Designing an antibody against a Sextaecvirus tail assembly protein

How can a binder grip a surface that mixes charge with grease? At this site, acidic side chains lie among the nonpolar residues of several helices, beside a loop with exposed backbone. Burying the nonpolar parts can pay, but polar groups that lose their water need new partners.

The target is a tail assembly protein from an unclassified Sextaecvirus, possibly just one domain of it: MARKKQITIKLEDAQGEVKEYKAGKIMARTTRDAMKMYSQFEQVDEKGNPVLSEVEQIDLMIELVADSIFRREDEVTYDSILDGVESDKLTDVLQECIMNAMGISEEDVKEVEEGK

The starting binder is an antibody Fv with a heavy chain (HC) and a light chain (LC): VH: QVQLQESGPGLVKPSETLSLTCTVSGGSISDGVAYYGWIRQPPGKGLEWIGSIYYSGSTYYNPSLKSRVTISVDTSKNQFSLKMNSMTAADTAVYYCARSDDEKTDDGNIYRRSEFQYWGQGTLVTVSS VL: QSALTQPPSVSGAPGQRVAISCTGSSADGEKVKFIHWYQQLPRTAPKLLIYGINKRPSGVPDRFSGSQSGTSASLVITGLQPEDEADYFCQSRIMFSNELVFGTGTKVTVL

In silico complex, binder last:
């Protein structure tokens, strides 16, 4: 059985309960949108200063995670991410989801030798 | 082909100021959308980014070194320079200059790159009394 | 004061596959952008080996490949050859910053 990295996000709801959500299959649109977003983060003016502020970059990341990566999960939204992830962990959670969704690594050692 | 060459003293006394120069050839500092960095490597150890200067003259520094580092450019000589105050034995290292090319698209937008494609050969700076 | 952490050394016989990890600090939310890799042969300057996670500059053999998941990246060398014996460094930029950071470095030994 092939092993594939599952993209998940854990969100604390209004009652303090932590729920885990799994993303569906990642389509080319998500990969393209993620690449475009990261390209926009690198845009600079003539002096080398970023065109997008930190808040604007974070908002774009949240929107990509909610609207593209977890598009099939009605409970994973811009607001539920902001309300359900601790402040000091938000960037970690977003980047992990986005990088995994870009399909950058799937190389895992199989747990059971198949003799191939 | 762009080439970079470090020059400066190989020996610096404790508490004095290091001054290094990187000469760029095979291209102009004022052309394109490149930026230039200084990186150091203590003997047998890893690489540490010191700071960078953009083609516009804007500078950015490693926060841990910022208080004692100044990077500048002299476009008429096609050179950029590093000054580092208050040198100690911990600053003994090979010092490299390097260049990164930003991406400029047909519509005139500039996209920052952070990898260094071109490196000088490095120069050893020893801090010893 | 974040760093990219690499194993100090890895080794393999000719023809083997070796992997070098590069892991960013997760303390207080400091994150890195796309990871780049450099090869440094003894007494030489670093040479760009992989950029933008998985892209190879012209002249770099396809036995070198890169990957990244979150703040953790990996450089893989397949078909290990004697000339691959070198130090390898990862490097990135801190997210939301102009600060660049290099990994701690990994010595690859070919047995």
């Amino acid at each position: 059985m092939a092993r594939k990295k599952q993209i998940t996000i854990k969100l604390e709801d209004a009652q303090g309960e932590v729920k885990e959500y799994k993303a569906g299959k990642i389509m080319a649109r998500t990969t393209r949108d993620a690449m475009k977003m990261y390209s926009q983060f690198e845009q600079v003016d003539e002096k080398g200063n970023p065109v997008l502020s930190e808040v604007e970059q974070i908002d774009l990341m949240i929107e990509l995670v909610a609207d593209s990566i977890f598009r099939r999960e009605d409970e994973v939204t811009y607001d539920s991410i902001l309300d359900g992830v601790e402040s000091d962990k938000l960037t970690d959670v977003l980047q992990e989801c986005i990088m995994n969704a870009m399909g950058i690594s799937e190389e895992d050692v199989k747990e059971v030798e198949e003799g191939k | 082909q762009v080439q970079l060459q470090e020059s400066g003293p190989g020996l610096v006394k404790p508490s004095e100021t290091l001054s290094l120069t990187c000469t760029v050839s095979g291209g102009s500092i004022s052309d394109g959308v490149a930026y230039y960095g200084w990186i150091r490597q203590p003997p047998g150890k890893g690489l540490e980014w010191i700071g960078s200067i953009y083609y516009s003259g804007s500078t950015y520094y490693n926060p841990s070194l910022k208080s004692r580092v100044t990077i500048s450019v002299d476009t008429s000589k096609n050179q950029f320079s590093l000054k580092m105050n208050s040198m100690t034995a911990a600053d003994t290292a090979v010092y490299y200059c390097a260049r990164s090319d930003d991406e400029k698209t047909d519509d005139g937008n500039i996209y920052r790159r952070s990898e260094f494609q071109y490196w000088g050969q490095g120069t050893l700076v020893t801090v010893s009394s | 004061q974040s760093a990219l952490t690499q194993p100090p050394s890895v080794s393999g016989a000719p023809g083997q596959r070796v992997a070098i990890s590069c892991t960013g600090s997760s303390a207080d939310g400091e994150k890195v952008k796309f990871i780049h890799w450099y090869q440094q042969l003894p007494r030489t300057a670093p040479k760009l080996l992989i950029y933008g996670i998985n892209k190879r500059p012209s002249g770099v053999p396809d036995r070198f490949s890169g990957s990244q998941s979150g703040t953790s990246a990996s450089l893989v060398i397949t078909g290990l050859q004697p000339e691959d014996e070198a130090d390898y460094f990862c490097q990135s930029r801190i997210m939301f910053s102009n600060e660049l950071v290099f990994g701690t470095g990994t010595k690859v030994t070919v047995l």

Numbering runs sequentially along each chain, without an antibody scheme. Every structure and binding verdict here comes from computation, not experiment. Each design modifies the baseline, meaning the best design so far.

Problem: Would HC D31S, in CDR-H1, make the binder hold the target any differently?

Solution: Yes, more strongly, by prediction. Neither aspartate nor serine makes steady contact, so local contacts do not explain the gain, though shedding negative charge may suit an acidic target. Elsewhere, LC Gln68 and Asn98 gain hydrogen bonds while HC Tyr60 and LC Val32 lose some. This becomes the baseline.

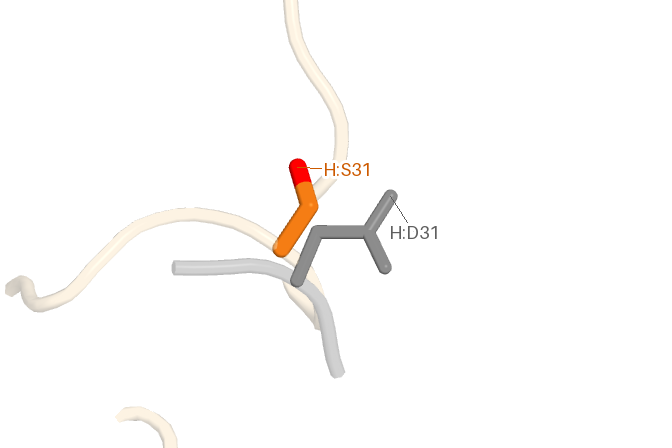
HC D31S has no target residue near enough to draw; close-ups show old side chains in gray, new ones in orange and target residues in blue. Dashes in these pictures mark polar contacts in a single prediction; only those that persist from model to model count as bonds in the text.

Problem: Is there reason to worry about HC R112D with LC D28N and K33F?

Solution: Yes, predicted binding is far worse. HC Arg112 in CDR-H3 and LC Lys33 in CDR-L1 both form salt bridges with target Glu42 in the baseline, while LC Asp28 only grazes target Asp88. The variant has no reliable pose, so its contacts cannot be read. The baseline stays.

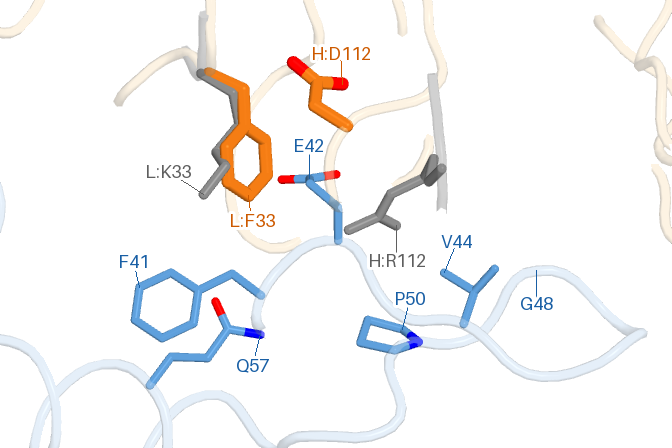
HC R112D and LC K33F, laid onto the earlier pose, near target Phe41, Glu42 and Val44.

Problem: Is HC R112D alone going to bind worse?

Solution: Yes, far worse in the model. The arginine pairs with target Glu42 through both charge and backbone, and rests against Val44. Aspartate holds no steady contact, and the binder docks differently. Facing one carboxylate with another probably turns attraction into repulsion. The change is dropped.

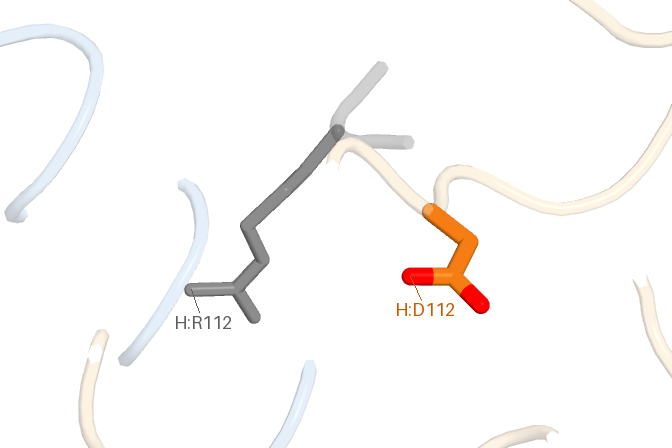
HC R112D, with the old binder laid onto the new pose and no target residue close enough to draw.

Problem: Would HC I110K and R112D with LC K31S alter binding?

Solution: Yes, it is predicted to be far weaker. HC Ile110 loses its hold on target Val44, HC position 112 leaves Glu42, and LC position 31 leaves Asp88, Thr91 and Asp92, all in a different pose. R112D is damaging enough alone, so this says little about its companions. None is kept.

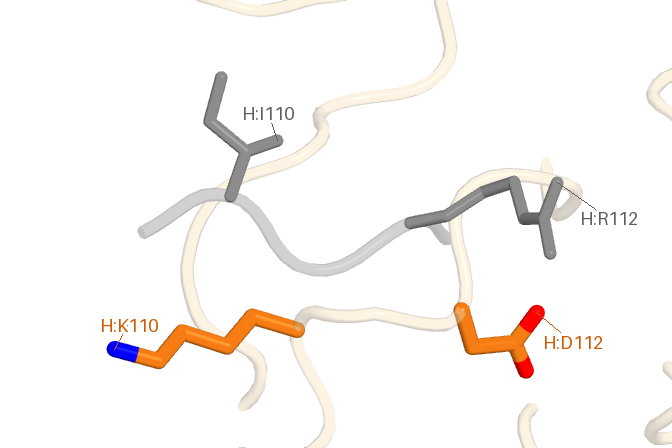
HC I110K and R112D, with the old binder laid onto the new pose and no target residue within drawing range.

Problem: Should we fear that LC F96T, in CDR-L3, will wreck binding?

Solution: Yes, a large drop is predicted. The phenylalanine lies against target Glu54, Gln57 and Ile58, whereas threonine reaches only Glu54. HC Arg112 also loses its salt bridge. A small polar side chain apparently cannot cover this helical surface as a broad ring does. The baseline stands.

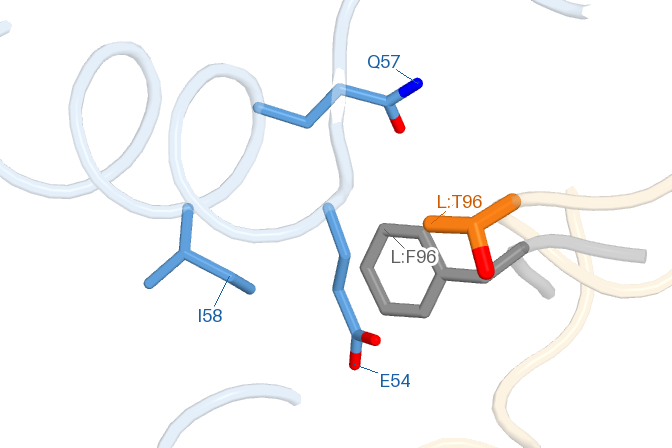
LC F96T beside target Glu54, Gln57 and Ile58.

Problem: Does LC R93H, in CDR-L3, bind worse?

Solution: No, about equally in the model. The arginine's salt bridge to target Glu42 gives way to a glancing histidine contact, while LC Phe34 and Met95 gain packing on target methionines. This bridge seems dispensable, perhaps because other positive partners remain around Glu42. The baseline keeps arginine.

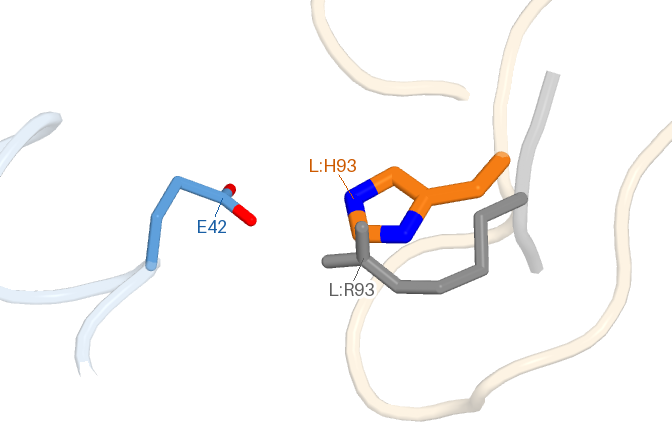
LC R93H beside target Glu42.

Problem: Would LC E30R, K33F and M95L together make a difference?

Solution: Yes, predicted binding is stronger. LC position 33 trades its salt bridge with target Glu42 for ring packing on Tyr38 and Glu42. LC Leu95 touches target Thr91 and Gln95 more lightly than methionine does, and LC position 30 makes no steady contact either way. HC Arg112 gains a hydrogen bond to the target's Phe41 backbone. Aromatic packing or the more positive residue at 30 may help, but no change is isolated. All three enter the baseline.

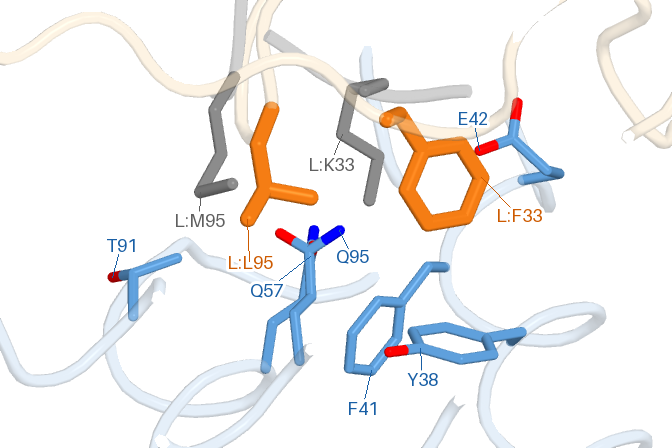
LC K33F and M95L among target Tyr38, Glu42, Thr91 and Gln95.

Problem: Is HC I110K, in CDR-H3, a cause for concern?

Solution: Yes, binding is predicted to worsen. The backbone hydrogen bond to target Val44 survives, but side-chain packing against that valine disappears. Branched, nonpolar isoleucine probably fits there better than flexible, charged lysine. The isoleucine stays.

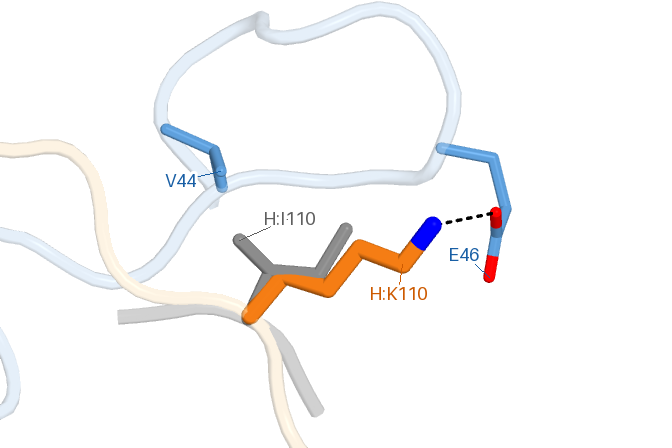
HC I110K near target Val44 and Glu46.

Problem: Will HC Y55K and Y60R with LC F34Y bind worse?

Solution: Yes, far worse, by prediction. In CDR-H2, HC position 55 loses a faint contact with target Glu46, while HC Arg60 keeps the tyrosine's hydrogen bonds to Lys47 and Asn49 and swaps packing on Gly48 for a backbone bond. LC Tyr34 keeps target Met99 but exchanges Tyr38 for Met102. The pose shifts and HC Asn109 leaves target Gln43. No single change can be blamed, and none is kept.

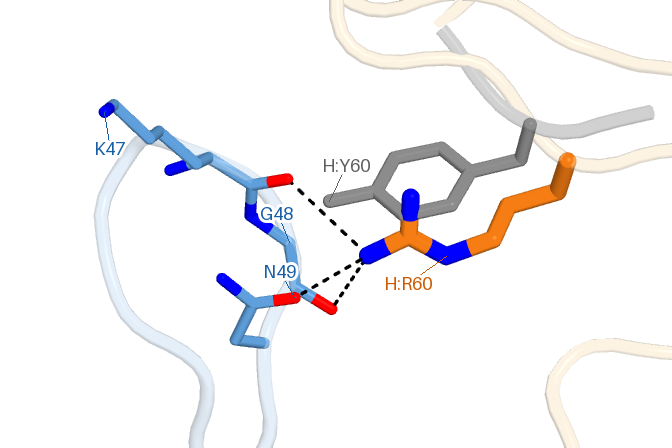
HC Y60R beside target Lys47, Gly48 and Asn49.

Problem: Would HC S58A with LC L95Q and F96K change the binder's grip?

Solution: Yes, the modelled grip is far weaker. Without its hydroxyl, HC position 58 loses its bond to the target's Lys47 backbone. LC Gln95 brushes target Glu42 instead of Thr91 and Gln95 as the pose shifts. LC Lys96 gains a salt bridge with target Glu54 but abandons Gln57, Ile58 and Thr91. As with F96T, losing the ring may be costly, though the other changes could contribute. The baseline holds.

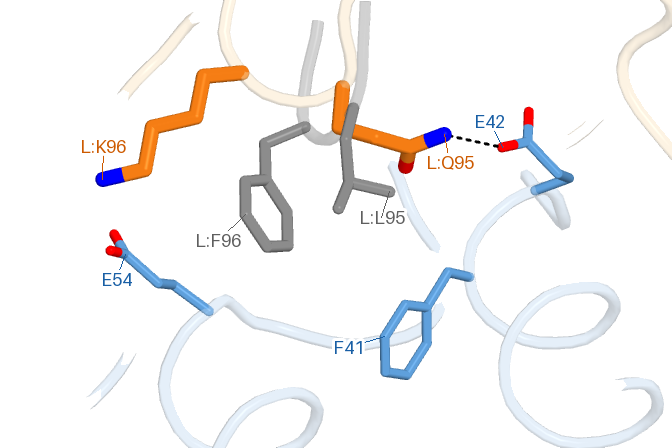
LC F96K and L95Q near target Phe41, Glu42 and Glu54, with the old binder laid onto the new pose.

Problem: Should HC Y111W with LC F34R and R93I worry us?

Solution: Yes, predicted binding falls sharply. HC Tyr111 rests on target Ser39 and Gln43; in a different pose, tryptophan instead meets a patch including Met37, Tyr38, Phe41 and Met61. LC position 34 loses target Tyr38 and Met99, and LC position 93 loses its salt bridge. The new packing apparently cannot make up for the old arrangement. All three are discarded.

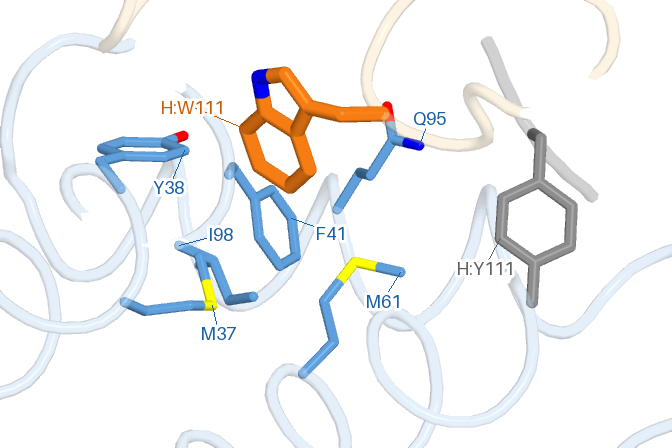
HC Y111W among target Met37, Tyr38, Phe41 and Met61, with the old binder laid onto the new pose.

Problem: Is LC K31S, in CDR-L1, going to bind worse?

Solution: No, better, according to the model. Lysine forms a salt bridge with target Asp92; serine instead hydrogen-bonds to that residue's side chain and backbone, still touching Thr91. LC Leu95 and Phe96 now reach target Met61. The shorter side chain may let the light chain settle closer. This becomes the baseline.

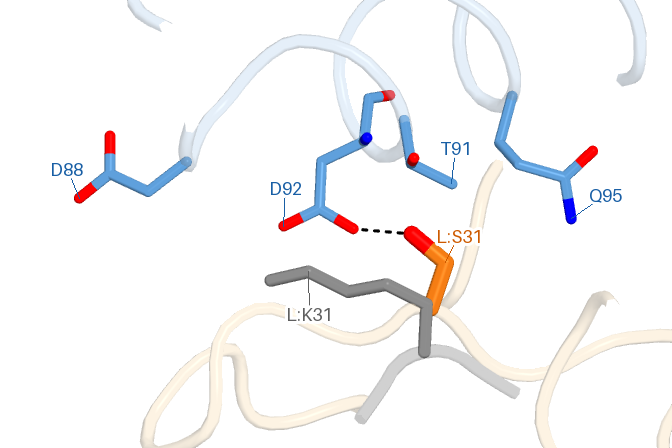
LC K31S near target Asp88, Thr91, Asp92 and Gln95.

Problem: Would HC N109S, in CDR-H3, leave binding any different?

Solution: No, essentially the same by prediction. Asparagine hydrogen-bonds to target Gln43 and lies against it, whereas serine scarcely reaches it. That polar contact seems to add little, perhaps because water can replace it. The baseline keeps asparagine.

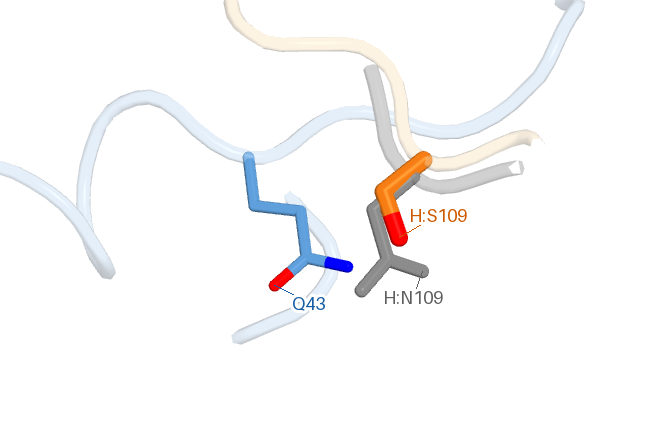
HC N109S beside target Gln43.

Problem: Are LC S26W, S31K and F96Y a risk to binding?

Solution: Yes, it is predicted to worsen. LC Trp26 loses the serine's faint touch on target Asp92, and LC Lys31 packs on Asp92 without the hydrogen bonds. LC Tyr96 keeps the ring's contacts and adds a bond to target Thr91, while the pose shifts. Undoing K31S could account for the decline, so tyrosine cannot be judged separately. The baseline remains.

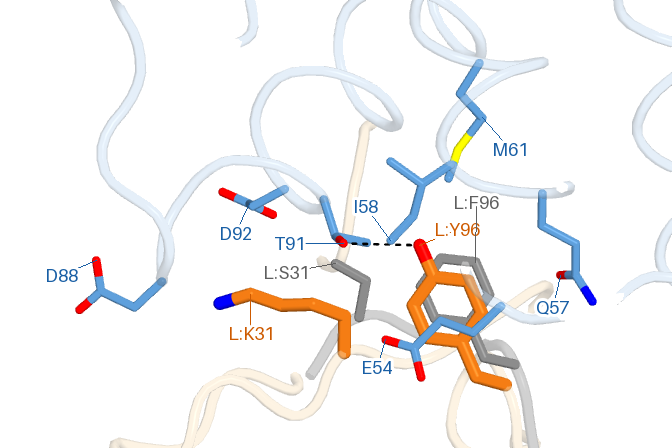
LC F96Y and S31K near target Glu54, Ile58, Met61, Thr91 and Asp92.

Problem: Will HC Y55K with LC R93P and L95V bind worse?

Solution: Yes, far worse in the model. HC position 55 loses its light contact with target Glu46, LC Pro93 offers Glu42 no salt bridge, and the shorter LC Val95 gives up Met61 and only skims Gln95. Proline may also distort CDR-L3, but the effects cannot be separated. None is adopted.

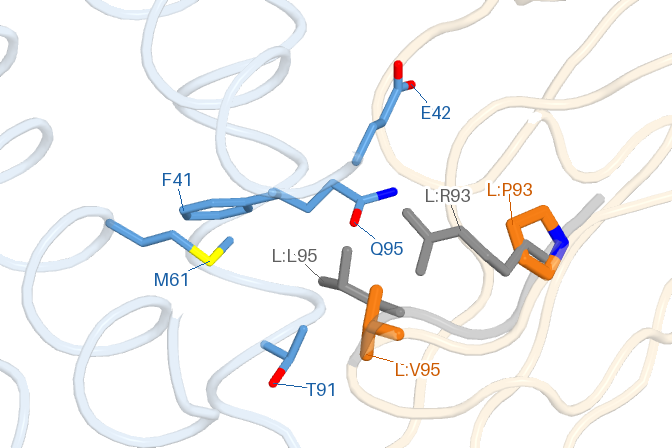
LC L95V and R93P near target Glu42, Met61, Thr91 and Gln95.

Problem: Would LC R93F shift binding either way?

Solution: Yes, it is predicted to weaken. Phenylalanine makes no steady contact in place of the salt bridge to target Glu42, and HC Tyr54 and Asn109 lose contacts too. Since histidine is tolerated in an earlier baseline, the trouble may be a bulky, wholly nonpolar ring rather than the missing bridge alone. Arginine stays.

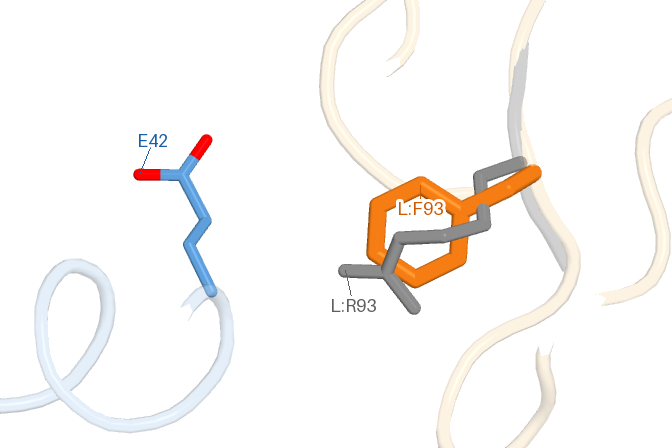
LC R93F beside target Glu42.

Problem: Need we worry about LC G29D, in CDR-L1?

Solution: No, it seems to leave predicted binding alone. Glycine just brushes target Asp88, and aspartate rests against it. The added contact may offset the repulsion of like charges. The baseline is unchanged.

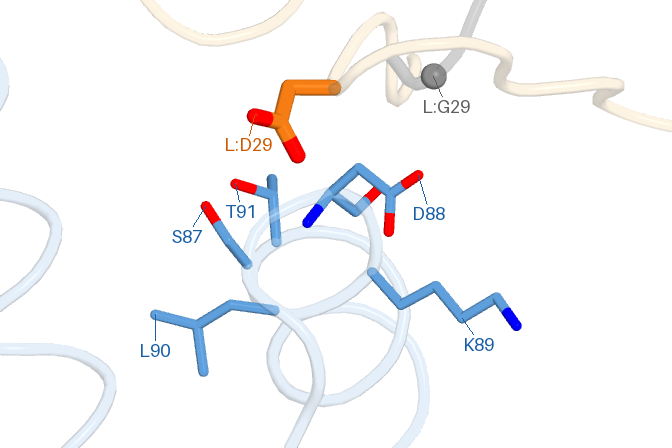
LC G29D beside target Ser87, Asp88 and Thr91.

The best design carries HC D31S and LC E30R, K31S, K33F and M95L. It has a confidently modelled interface and is predicted to bind far better than the start: VH: QVQLQESGPGLVKPSETLSLTCTVSGGSISSGVAYYGWIRQPPGKGLEWIGSIYYSGSTYYNPSLKSRVTISVDTSKNQFSLKMNSMTAADTAVYYCARSDDEKTDDGNIYRRSEFQYWGQGTLVTVSS VL: QSALTQPPSVSGAPGQRVAISCTGSSADGRSVFFIHWYQQLPRTAPKLLIYGINKRPSGVPDRFSGSQSGTSASLVITGLQPEDEADYFCQSRILFSNELVFGTGTKVTVL

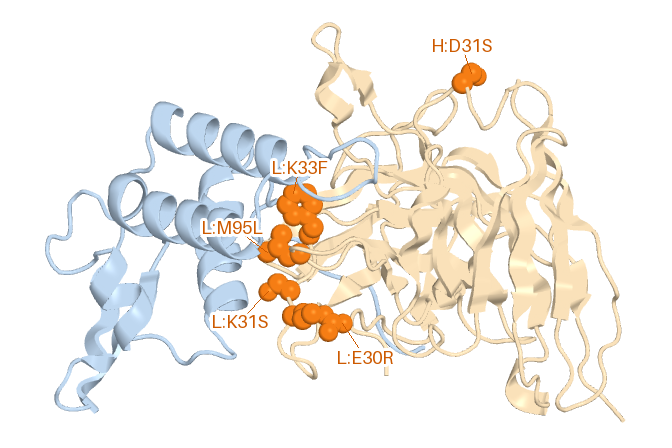
The final complex, with the target pale blue, the binder pale orange and side chains that differ from the start as orange spheres.

What does this target want? The predictions favor arginine at HC 112 against target Glu42, a nonpolar side chain at HC 110 against Val44, and an aromatic ring at LC 96 across Glu54, Gln57, Ile58 and Met61. At LC 31, they prefer a small hydrogen-bonding serine to lysine beside target Asp92. At LC 93, arginine or histidine serves.

Less directly, they support phenylalanines at LC 33 and 34 over target Tyr38 and nearby residues, leucine at LC 95 near Met61, and the CDR-H2 tyrosines and serines along the target loop from Glu46 to Asn49. HC 109 and LC 29 tolerate the changes tried.

The predictions argue against an acid at HC 112, lysine at HC 110, a small polar residue at LC 96 and phenylalanine at LC 93. Acidic as this surface is, they do not reward every salt bridge, and close packing with well-placed hydrogen bonds can do better.